Q: The target is a peptidase from Pseudomonadota: MTLGARCARWPLALATCSLIALSWTTLSTSPPRLAYNASDSVPIGWYLITPTETLGAGALVLVHLPPAAMAFAAQRGYLPTNVPLLKTVVAVPPQNVCVRGDQVLVDGQIVTKRLHRDREGRALPTWQACRRLAGDELFLLSTTNPESFDSRYFGPVSAGAVIGRAQPLWLESRR

The starting binder is an antibody Fv: VH: QVQLVQSGAEVKKPGASVKVSCKASGYPFILYRLHWVRQAPGQGLEWMGYIFPFDGDTKYNEKFRGKATMTSDTSASTAYMELSSLRSDDTAVYYCARNDDDSPALDYWGQGTTVTVSS VL: DIVMTQSPSTLSASVGDRVTITCKASQDIDDDLAWYQQKPGKAPKLLISDATSLQSGVPSRFSGSGSGTEFTLTISSLQPDDFATYFCQQYNEEPFTFGQGTKLEIK

Co-folded model of the target and the binder:
């Protein structure tokens, strides 16, 4: 009884190529990634995401919101659950951040305002603090969207939630 | 109508613990900090700290660190403060209060809970 | 901690009087100050936030002024219902300390 060796070679070749591809993806520890931003929190378009150990004020980052903030945003219909977002790091330790009334301040300078209610008239969280950032805390805002759900409502975010620094590759014109 | 309704008066012996409750109604519970303020007999007011039910974040006045423990139950719209290792100088009225929309000013207060520690 | 010092500690006045209570902070607190009224056996009631903002339902005879380190609560024409203890509180930095209180008594 002779089975065709040609039939056995084809499935083995596919399995081998699949294993090589899986091994290559798991061994690449810090490859750059591409992300498309469709939200209006930042310019729409393609971004290069590079993992980084250090972040300064002014950096655009891809980040997971804290679990409570993500759950709240999903319940309110702002965002799908577990979708990472592009936000700007506006403050890092040891900078001072302050939210009082409708004003958001970094090192004593007003950087934006907060809303008391969303577009549907529902109340927003009231993170009312004035303090110095410590540890790995980052204060994240959208600098272009005044209706962004960000640190002005739920406070600082751990740097451990950052996926990587985002750099624009190809931006669409705003229409 | 915003209301904060606290648990009833407690009489405790030194070394015991007590857990005071503060049930909130008439507003979105998780969106506002709940503060605790104490007033010893014939004394002024002392800020003890707050809890933010949104994420469970707490801040304590250092004077009460290790003495007070603040928690919340969002499903019951209720905040709790537990005082441990009670001493006679823990005898006071304990208030819960909600912050204003625009500031940490306390615009709604519970009726207070009297805790008496008899030696 | 920021120390809040009220003066006077006790104030005697008659109905119709203009009354002024002062609160001094140990450091600049901008306008991060509240005024409370407390009657015996009752919880405090917020009168004024952010040094000057009158709370809803508080009579217009109450007013607040000041910024930085010196603040004033004024009652323009004292009513029988105004005899109580008054506290200031700062919330510029934690812990959010109160003044020691001013007892307003009938003369």
């Amino acid at each position: 009884m002779t089975l065709g060796a040609r039939c056995a070679r084809w499935p083995l070749a596919l399995a081998t190529c699949s294993l090589i591809a899986l091994s290559w993806t798991t061994l690449s520890t810090s490859p750059p990634r591409l992300a498309y931003n469709a939200s209006d929190s930042v310019p729409i378009g393609w971004y290069l995401i590079t993992p980084t150990e250090t972040l300064g004020a002014g950096a655009l980052v891809l980040v997971h919101l804290p679990p409570a903030a993500m759950a709240f945003a999903a319940q309110r219909g702002y965002l799908p659950t577990n979708v990472p977002l592009l936000k700007t790091v506006v403050a890092v330790p040891p900078q001072n951040v302050c939210v009082r009334g409708d004003q958001v301040l970094v090192d004593g300078q007003i950087v934006t305002k907060r809303l008391h209610r969303d577009r549907e008239g529902r109340a927003l969280p009231t993170w009312q603090a004035c303090r110095r950032l410590a540890g790995d805390e980052l204060f994240l805002l959208s600098t272009t969207n005044p209706e962004s759900f960000d640190s002005r409502y739920f406070g600082p975010v751990s740097a451990g939630a950052v996926i990587g620094r985002a750099q624009p590759l190809w931006l669409e014109s705003r229409r | 109508q915003v209301q904060l309704v606290q648990s009833g008066a407690e009489v405790k012996k030194p070394g015991a613990s007590v857990k005071v409750s503060c049930k909130a109604s008439g507003y979105p519970f998780i969106l506002y900090r709940l503060h605790w303020v104490r007033q010893a007999p014939g004394q002024g007011l002392e800020w003890m700290g707050y809890i933010f039910p949104f994420d469970g974040d707490t801040k304590y006045n250092e004077k009460f660190r290790g003495k007070a423990t603040m928690t919340s139950d969002t499903s019951a719209s209720t905040a709790y403060m537990e005082l441990s290792s009670l001493r006679s100088d823990d005898t006071a009225v304990y208030y819960c209060a909600r912050n204003d929309d625009d500031s940490p000013a306390l615009d709604y207060w519970g009726q207070g809970t009297t805790v008496t520690v008899s030696s | 901690d920021i120390v809040m010092t009220q003066s006077p500690s006790t104030l005697s006045a008659s109905v119709g009087d203009r009354v002024t209570i002062t609160c001094k902070a140990s450091q600049d607190i901008d306008d991060d100050l509240a005024w409370y009224q407390q009657k015996p056996g009752k919880a405090p009631k917020l009168l004024i936030s952010d040094a000057t903002s009158l709370q809803s339902g508080v009579p217009s005879r109450f007013s607040g002024s000041g910024s930085g380190t010196e603040f004033t609560l004024t009652i323009s024409s004292l009513q029988p219902d105004d005899f109580a203890t008054y506290f200031c509180q700062q919330y510029n930095e934690e812990p959010f300390t109160f003044g020691q209180g001013t007892k307003l008594e009938i003369k």

Where do they meet?

A: The site combines a helical patch (A68, A69, F72, F154), a loop from A123 to Q128, and a polar region around R100, R114 and H116. Binder residues carry HC or LC for heavy or light chain, numbered sequentially along each; unprefixed residues are the target's. Every structure and change in binding here is predicted rather than measured.

Q: Does HC Y32D give the target a stronger partner than the start?

A: No, a far weaker one is predicted. The tyrosine in CDR-H1 only grazes T126, yet with aspartate the complex cannot be modelled reliably. So slight a contact does not explain the loss.

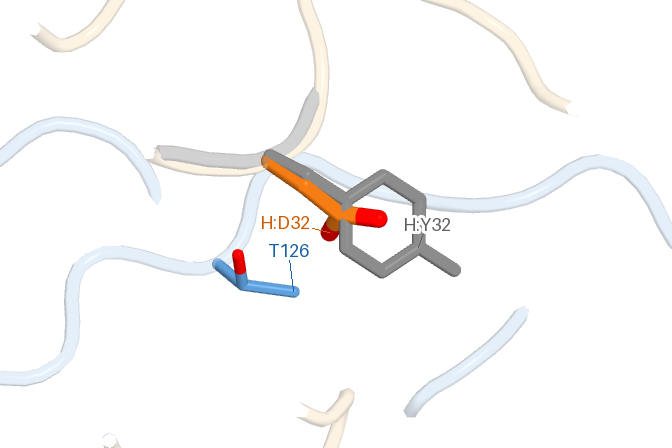
HC Y32D near T126, overlaid on the earlier pose, with the old side chain gray, the new orange and target residues blue. Dashes in these pictures mark polar contacts in a single prediction; the text follows the consensus of the predictions, so the two can differ.

Q: Is HC N99Q with LC D32F an upgrade or a downgrade?

A: A predicted upgrade, and the new running best. LC F32 rests against R100, which the aspartate hardly reached, while HC 99 shifts its glancing contact from T126 to Q128. HC D101 gains a salt bridge to R114 and a hydrogen bond to H116, though HC P104 and LC Y91 let go of R100. Neither substitution can be credited alone.

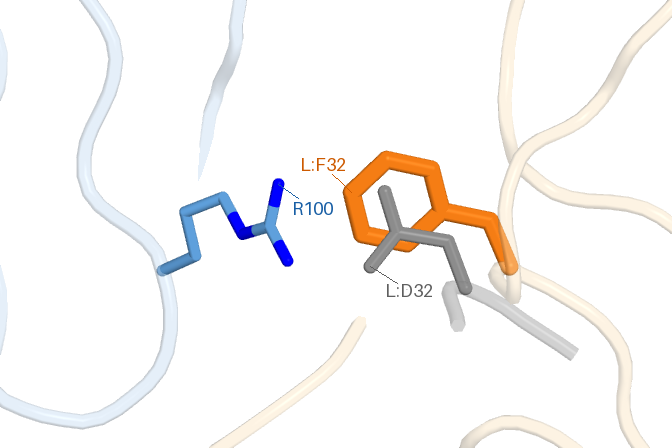
LC D32F beside R100.

Q: How does HC L31Q look for binding?

A: Poor; predicted binding deteriorates sharply. The leucine nestles among F72, A123, L124 and P125 while its backbone hydrogen-bonds to T126. Glutamine leaves no dependable pose, probably because a polar amide suits this greasy pocket badly.

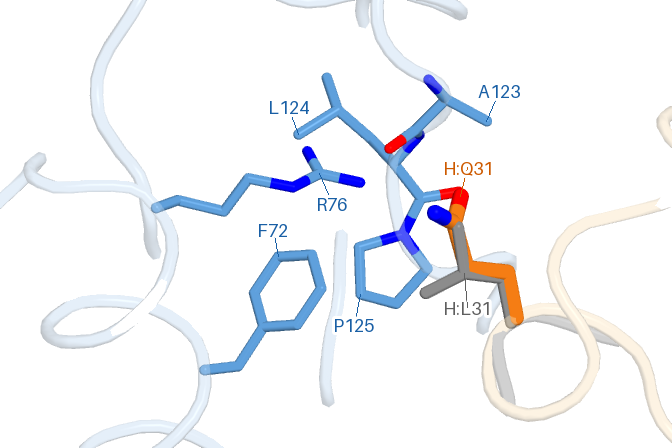
HC L31Q overlaid on the earlier pose, among F72, A123, L124 and P125.

Q: Do HC L31V and LC F32M make a stronger partner?

A: No, an equivalent one is expected, so neither is kept. Valine loses A123 but retains the rest of the pocket and the backbone bonds. Methionine still lies against R100 and also reaches C130. Both positions seem to tolerate these hydrophobic replacements.

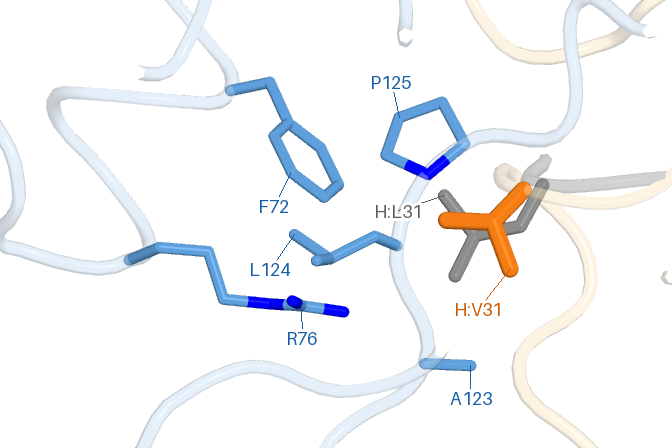
HC L31V among F72, A123, L124 and P125.

Q: Is the HC L31F mutant an upgrade or a downgrade?

A: A large predicted downgrade. Leucine's fit between F72 and the target loop gives way to an uncertain docking. Hydrophobicity alone is apparently not enough, and the ring may be too bulky.

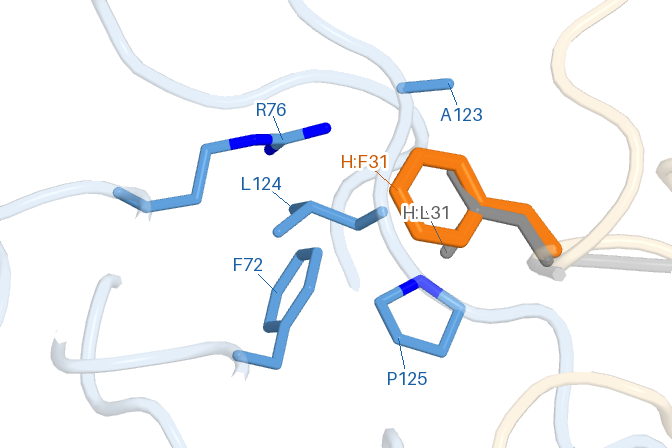
HC L31F beside F72, L124 and P125.

Q: How does HC F54L with HC D101K look?

A: Poor, with computed binding much reduced and no trustworthy pose. HC F54, in CDR-H2, covers A68, A69, F72, P125 and F154, while HC D101, in CDR-H3, pairs with R114. Leucine offers less surface and lysine could repel R114, so either or both may be responsible.

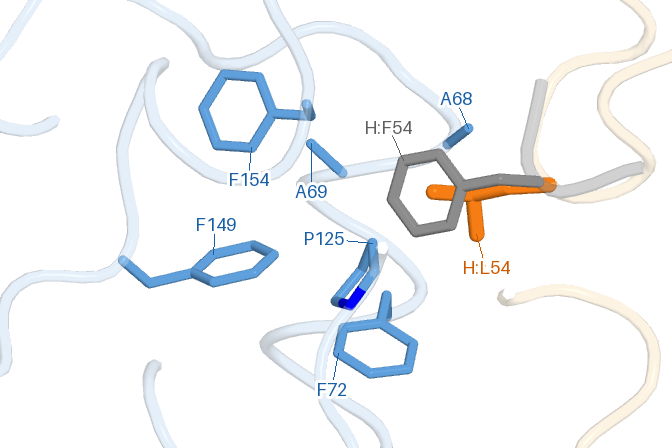
HC F54L overlaid on the earlier pose, by A68, A69, F72, P125 and F154.

Q: Could you check whether HC R33Y with HC D101L makes a stronger partner?

A: It makes a much weaker one in the prediction. HC R33 hydrogen-bonds to the Q128 backbone and HC D101 engages R114 and H116, whereas the mutant cannot be placed with confidence. Leucine cannot supply those polar side-chain bonds and tyrosine may crowd the loop, but their effects are not separated.

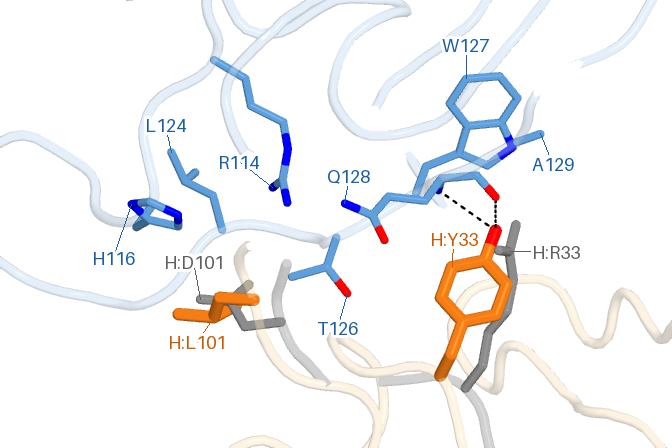
HC D101L and HC R33Y near R114, H116 and Q128.

Q: Is HC L31R an upgrade or a downgrade?

A: A steep predicted downgrade, without a credible pose. Arginine presumably brings too much length, and a charge, to the nonpolar pocket that leucine fills.

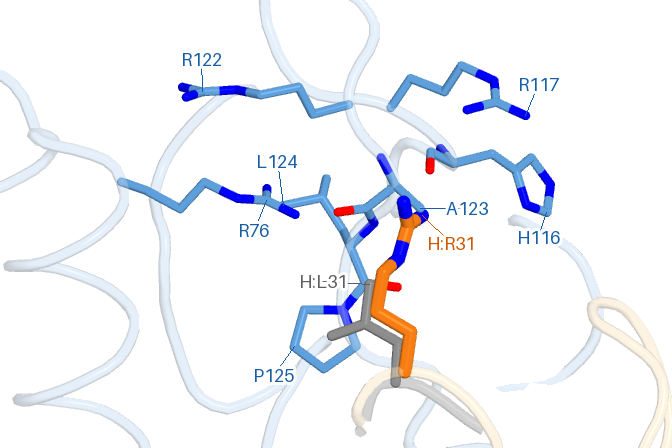
HC L31R overlaid on the earlier pose, near R76, A123, L124 and P125.

Q: How do HC L31S and HC Y32S look together?

A: Poor; modelled binding falls a long way, and the docking is unresolved. Serines would give up leucine's pocket packing and tyrosine's light touch on T126. The former seems the likelier cost, though the pair cannot establish that.

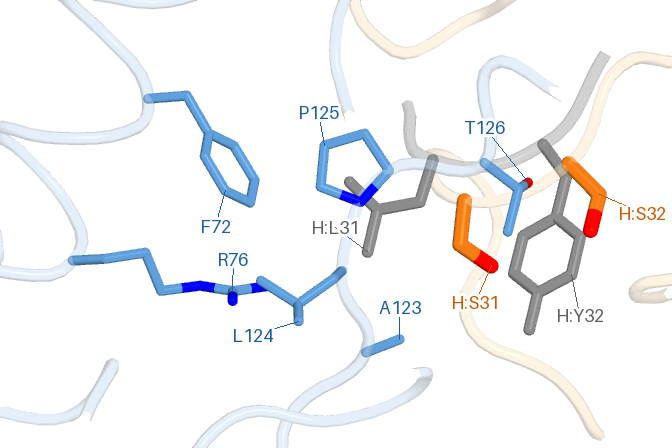
HC L31S and HC Y32S near F72, P125 and T126.

Q: Does HC R33A give the target a stronger partner than the running best?

A: Yes, a stronger one is predicted, and it is carried forward. Arginine's bond to the Q128 backbone goes, and alanine makes no lasting contact. However, HC Y32 and HC F52 now settle against T126, even as HC I30 leaves F72 and HC D101 loses its salt bridge. Removing the long side chain may let its neighbours approach the loop.

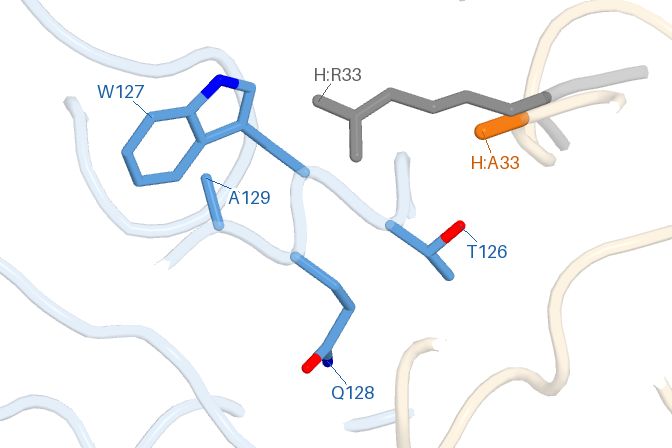
HC R33A beside T126, W127 and Q128.

Q: Is HC Y50H with HC F54W an upgrade or a downgrade?

A: A large computed downgrade. HC 50 loses a faint contact with A129, and tryptophan touches the same residues as phenylalanine did. The contacts leave the drop unexplained, and neither substitution is isolated.

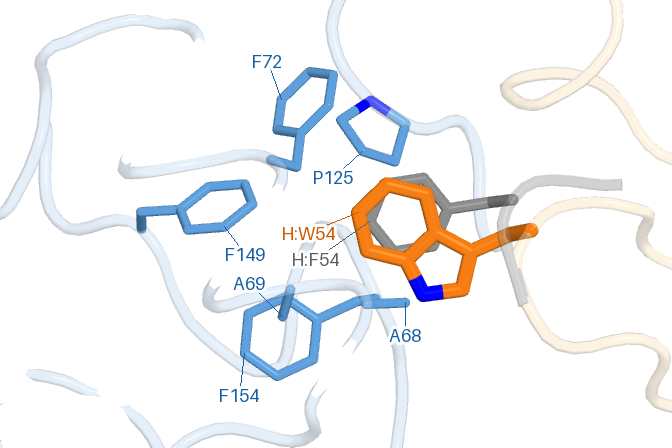
HC F54W against A68, A69, F72, P125 and F154.

Q: How does HC D101N look for binding?

A: Poor; predicted binding deteriorates greatly. In the running best the aspartate only skims R114, H116, T126 and Q128. Asparagine looks better connected, hydrogen-bonding to H116, touching T126 and bonding to Q128 through its backbone. The loss therefore suggests that the negative charge matters, perhaps through attraction to R114.

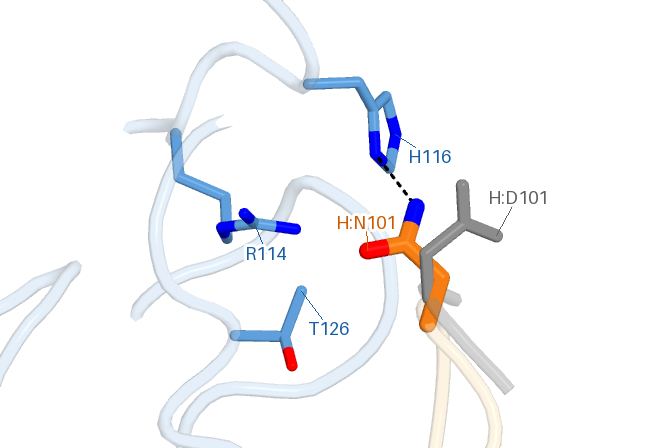
HC D101N near R114, H116 and T126.

Q: Do HC L31S and LC F32D make a stronger partner?

A: No, a weaker one is expected. Serine keeps the backbone bonds to T126 but gives up the pocket packing. LC D32 trades packing on R100 for a salt bridge, and HC P28, HC I30 and HC D101 gain contacts. These apparently fail to make up for the leucine.

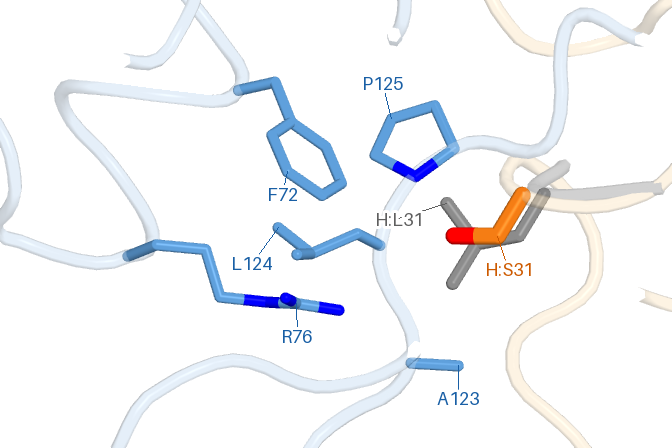
HC L31S among F72, A123, L124 and P125.

Q: Is HC Y32D with LC F32D an upgrade or a downgrade?

A: A predicted upgrade, which becomes the running best. HC D32 hydrogen-bonds to T126 where tyrosine leaned on it, while LC D32 scarcely reaches R100. HC I30 returns to F72 and the backbones of HC D100 and HC S103 bond to Q128, though HC L31 loses a bond to T126.

HC Y32D alone fares badly in the starting design, and this mutant differs from that one only by HC R33A and HC N99Q. Its effect evidently depends on one or both of them.

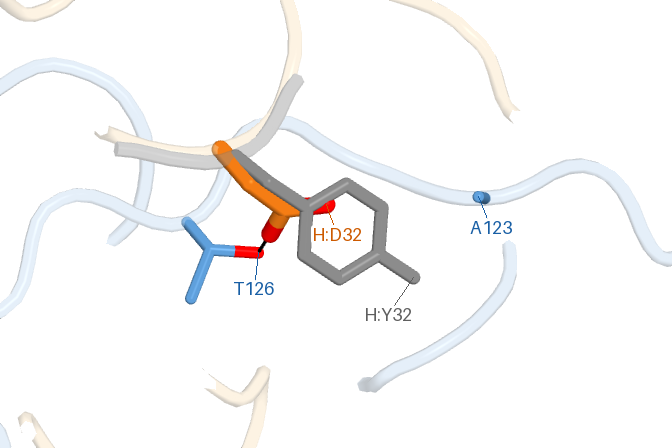
HC Y32D beside A123 and T126.

Q: How does HC L31A with HC D32Y look?

A: Poor; computed binding declines. Alanine holds T126 through its backbone but no longer fills the pocket. Tyrosine swaps the hydrogen bond for packing against A123 and T126, and the HC D100 and HC S103 bonds to Q128 disappear. Both substitutions may contribute.

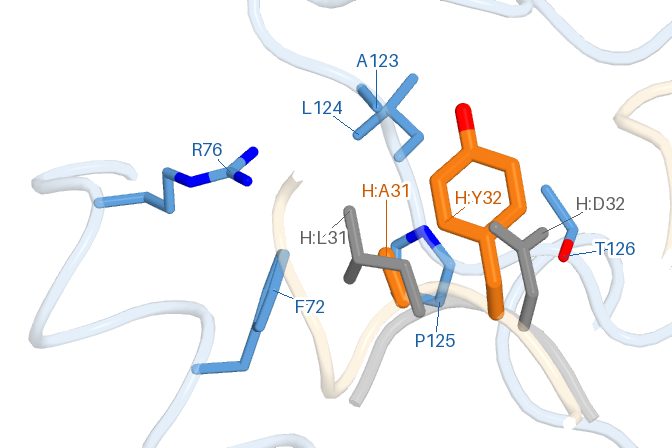
HC L31A and HC D32Y near F72, A123, P125 and T126.

Q: Do HC D32H and HC D55N give a stronger partner?

A: No, an equivalent one is predicted, so the running best stands. Histidine merely brushes T126, and HC 55 stays peripheral, grazing F154 as well as A68. The same backbone bonds to Q128 go, perhaps offset by HC L31 regaining a bond to T126 and HC D102 meeting G101.

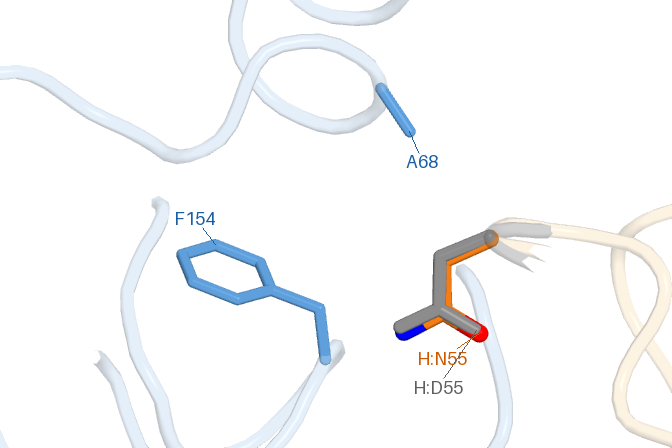
HC D55N near A68 and F154.

Q: Which design is best overall?

A: The one with HC Y32D, HC R33A and HC N99Q and the starting light chain, predicted to bind far better than the start: VH: QVQLVQSGAEVKKPGASVKVSCKASGYPFILDALHWVRQAPGQGLEWMGYIFPFDGDTKYNEKFRGKATMTSDTSASTAYMELSSLRSDDTAVYYCARQDDDSPALDYWGQGTTVTVSS VL: DIVMTQSPSTLSASVGDRVTITCKASQDIDDDLAWYQQKPGKAPKLLISDATSLQSGVPSRFSGSGSGTEFTLTISSLQPDDFATYFCQQYNEEPFTFGQGTKLEIK

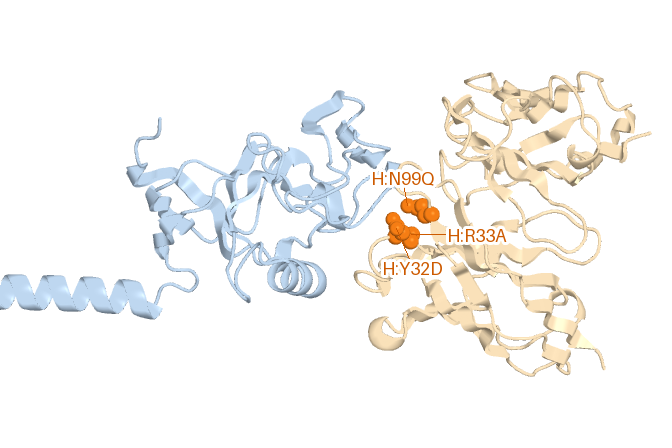
The final complex, target pale blue and binder pale orange, with side chains that differ from the start as orange spheres.

Q: What does this target want from a binder?

A: The predictions favor hydrophobic anchors around F72 and P125. HC 31 does best with a branched aliphatic side chain: leucine, with valine apparently tolerated. Phenylalanine, glutamine and arginine are to be avoided there, and every mutant with serine or alanine loses ground. Phenylalanine is the safest choice at HC 54, although its replacements appear only alongside other substitutions.

Along the T126 to Q128 loop, they favor backbone hydrogen bonds and a small residue at HC 33, with aspartate at HC 32 helping only in the company of HC A33, HC Q99 and LC D32. Near R114 and H116 they favor keeping HC D101 acidic, since even its closest neutral counterpart is predicted to bind far worse.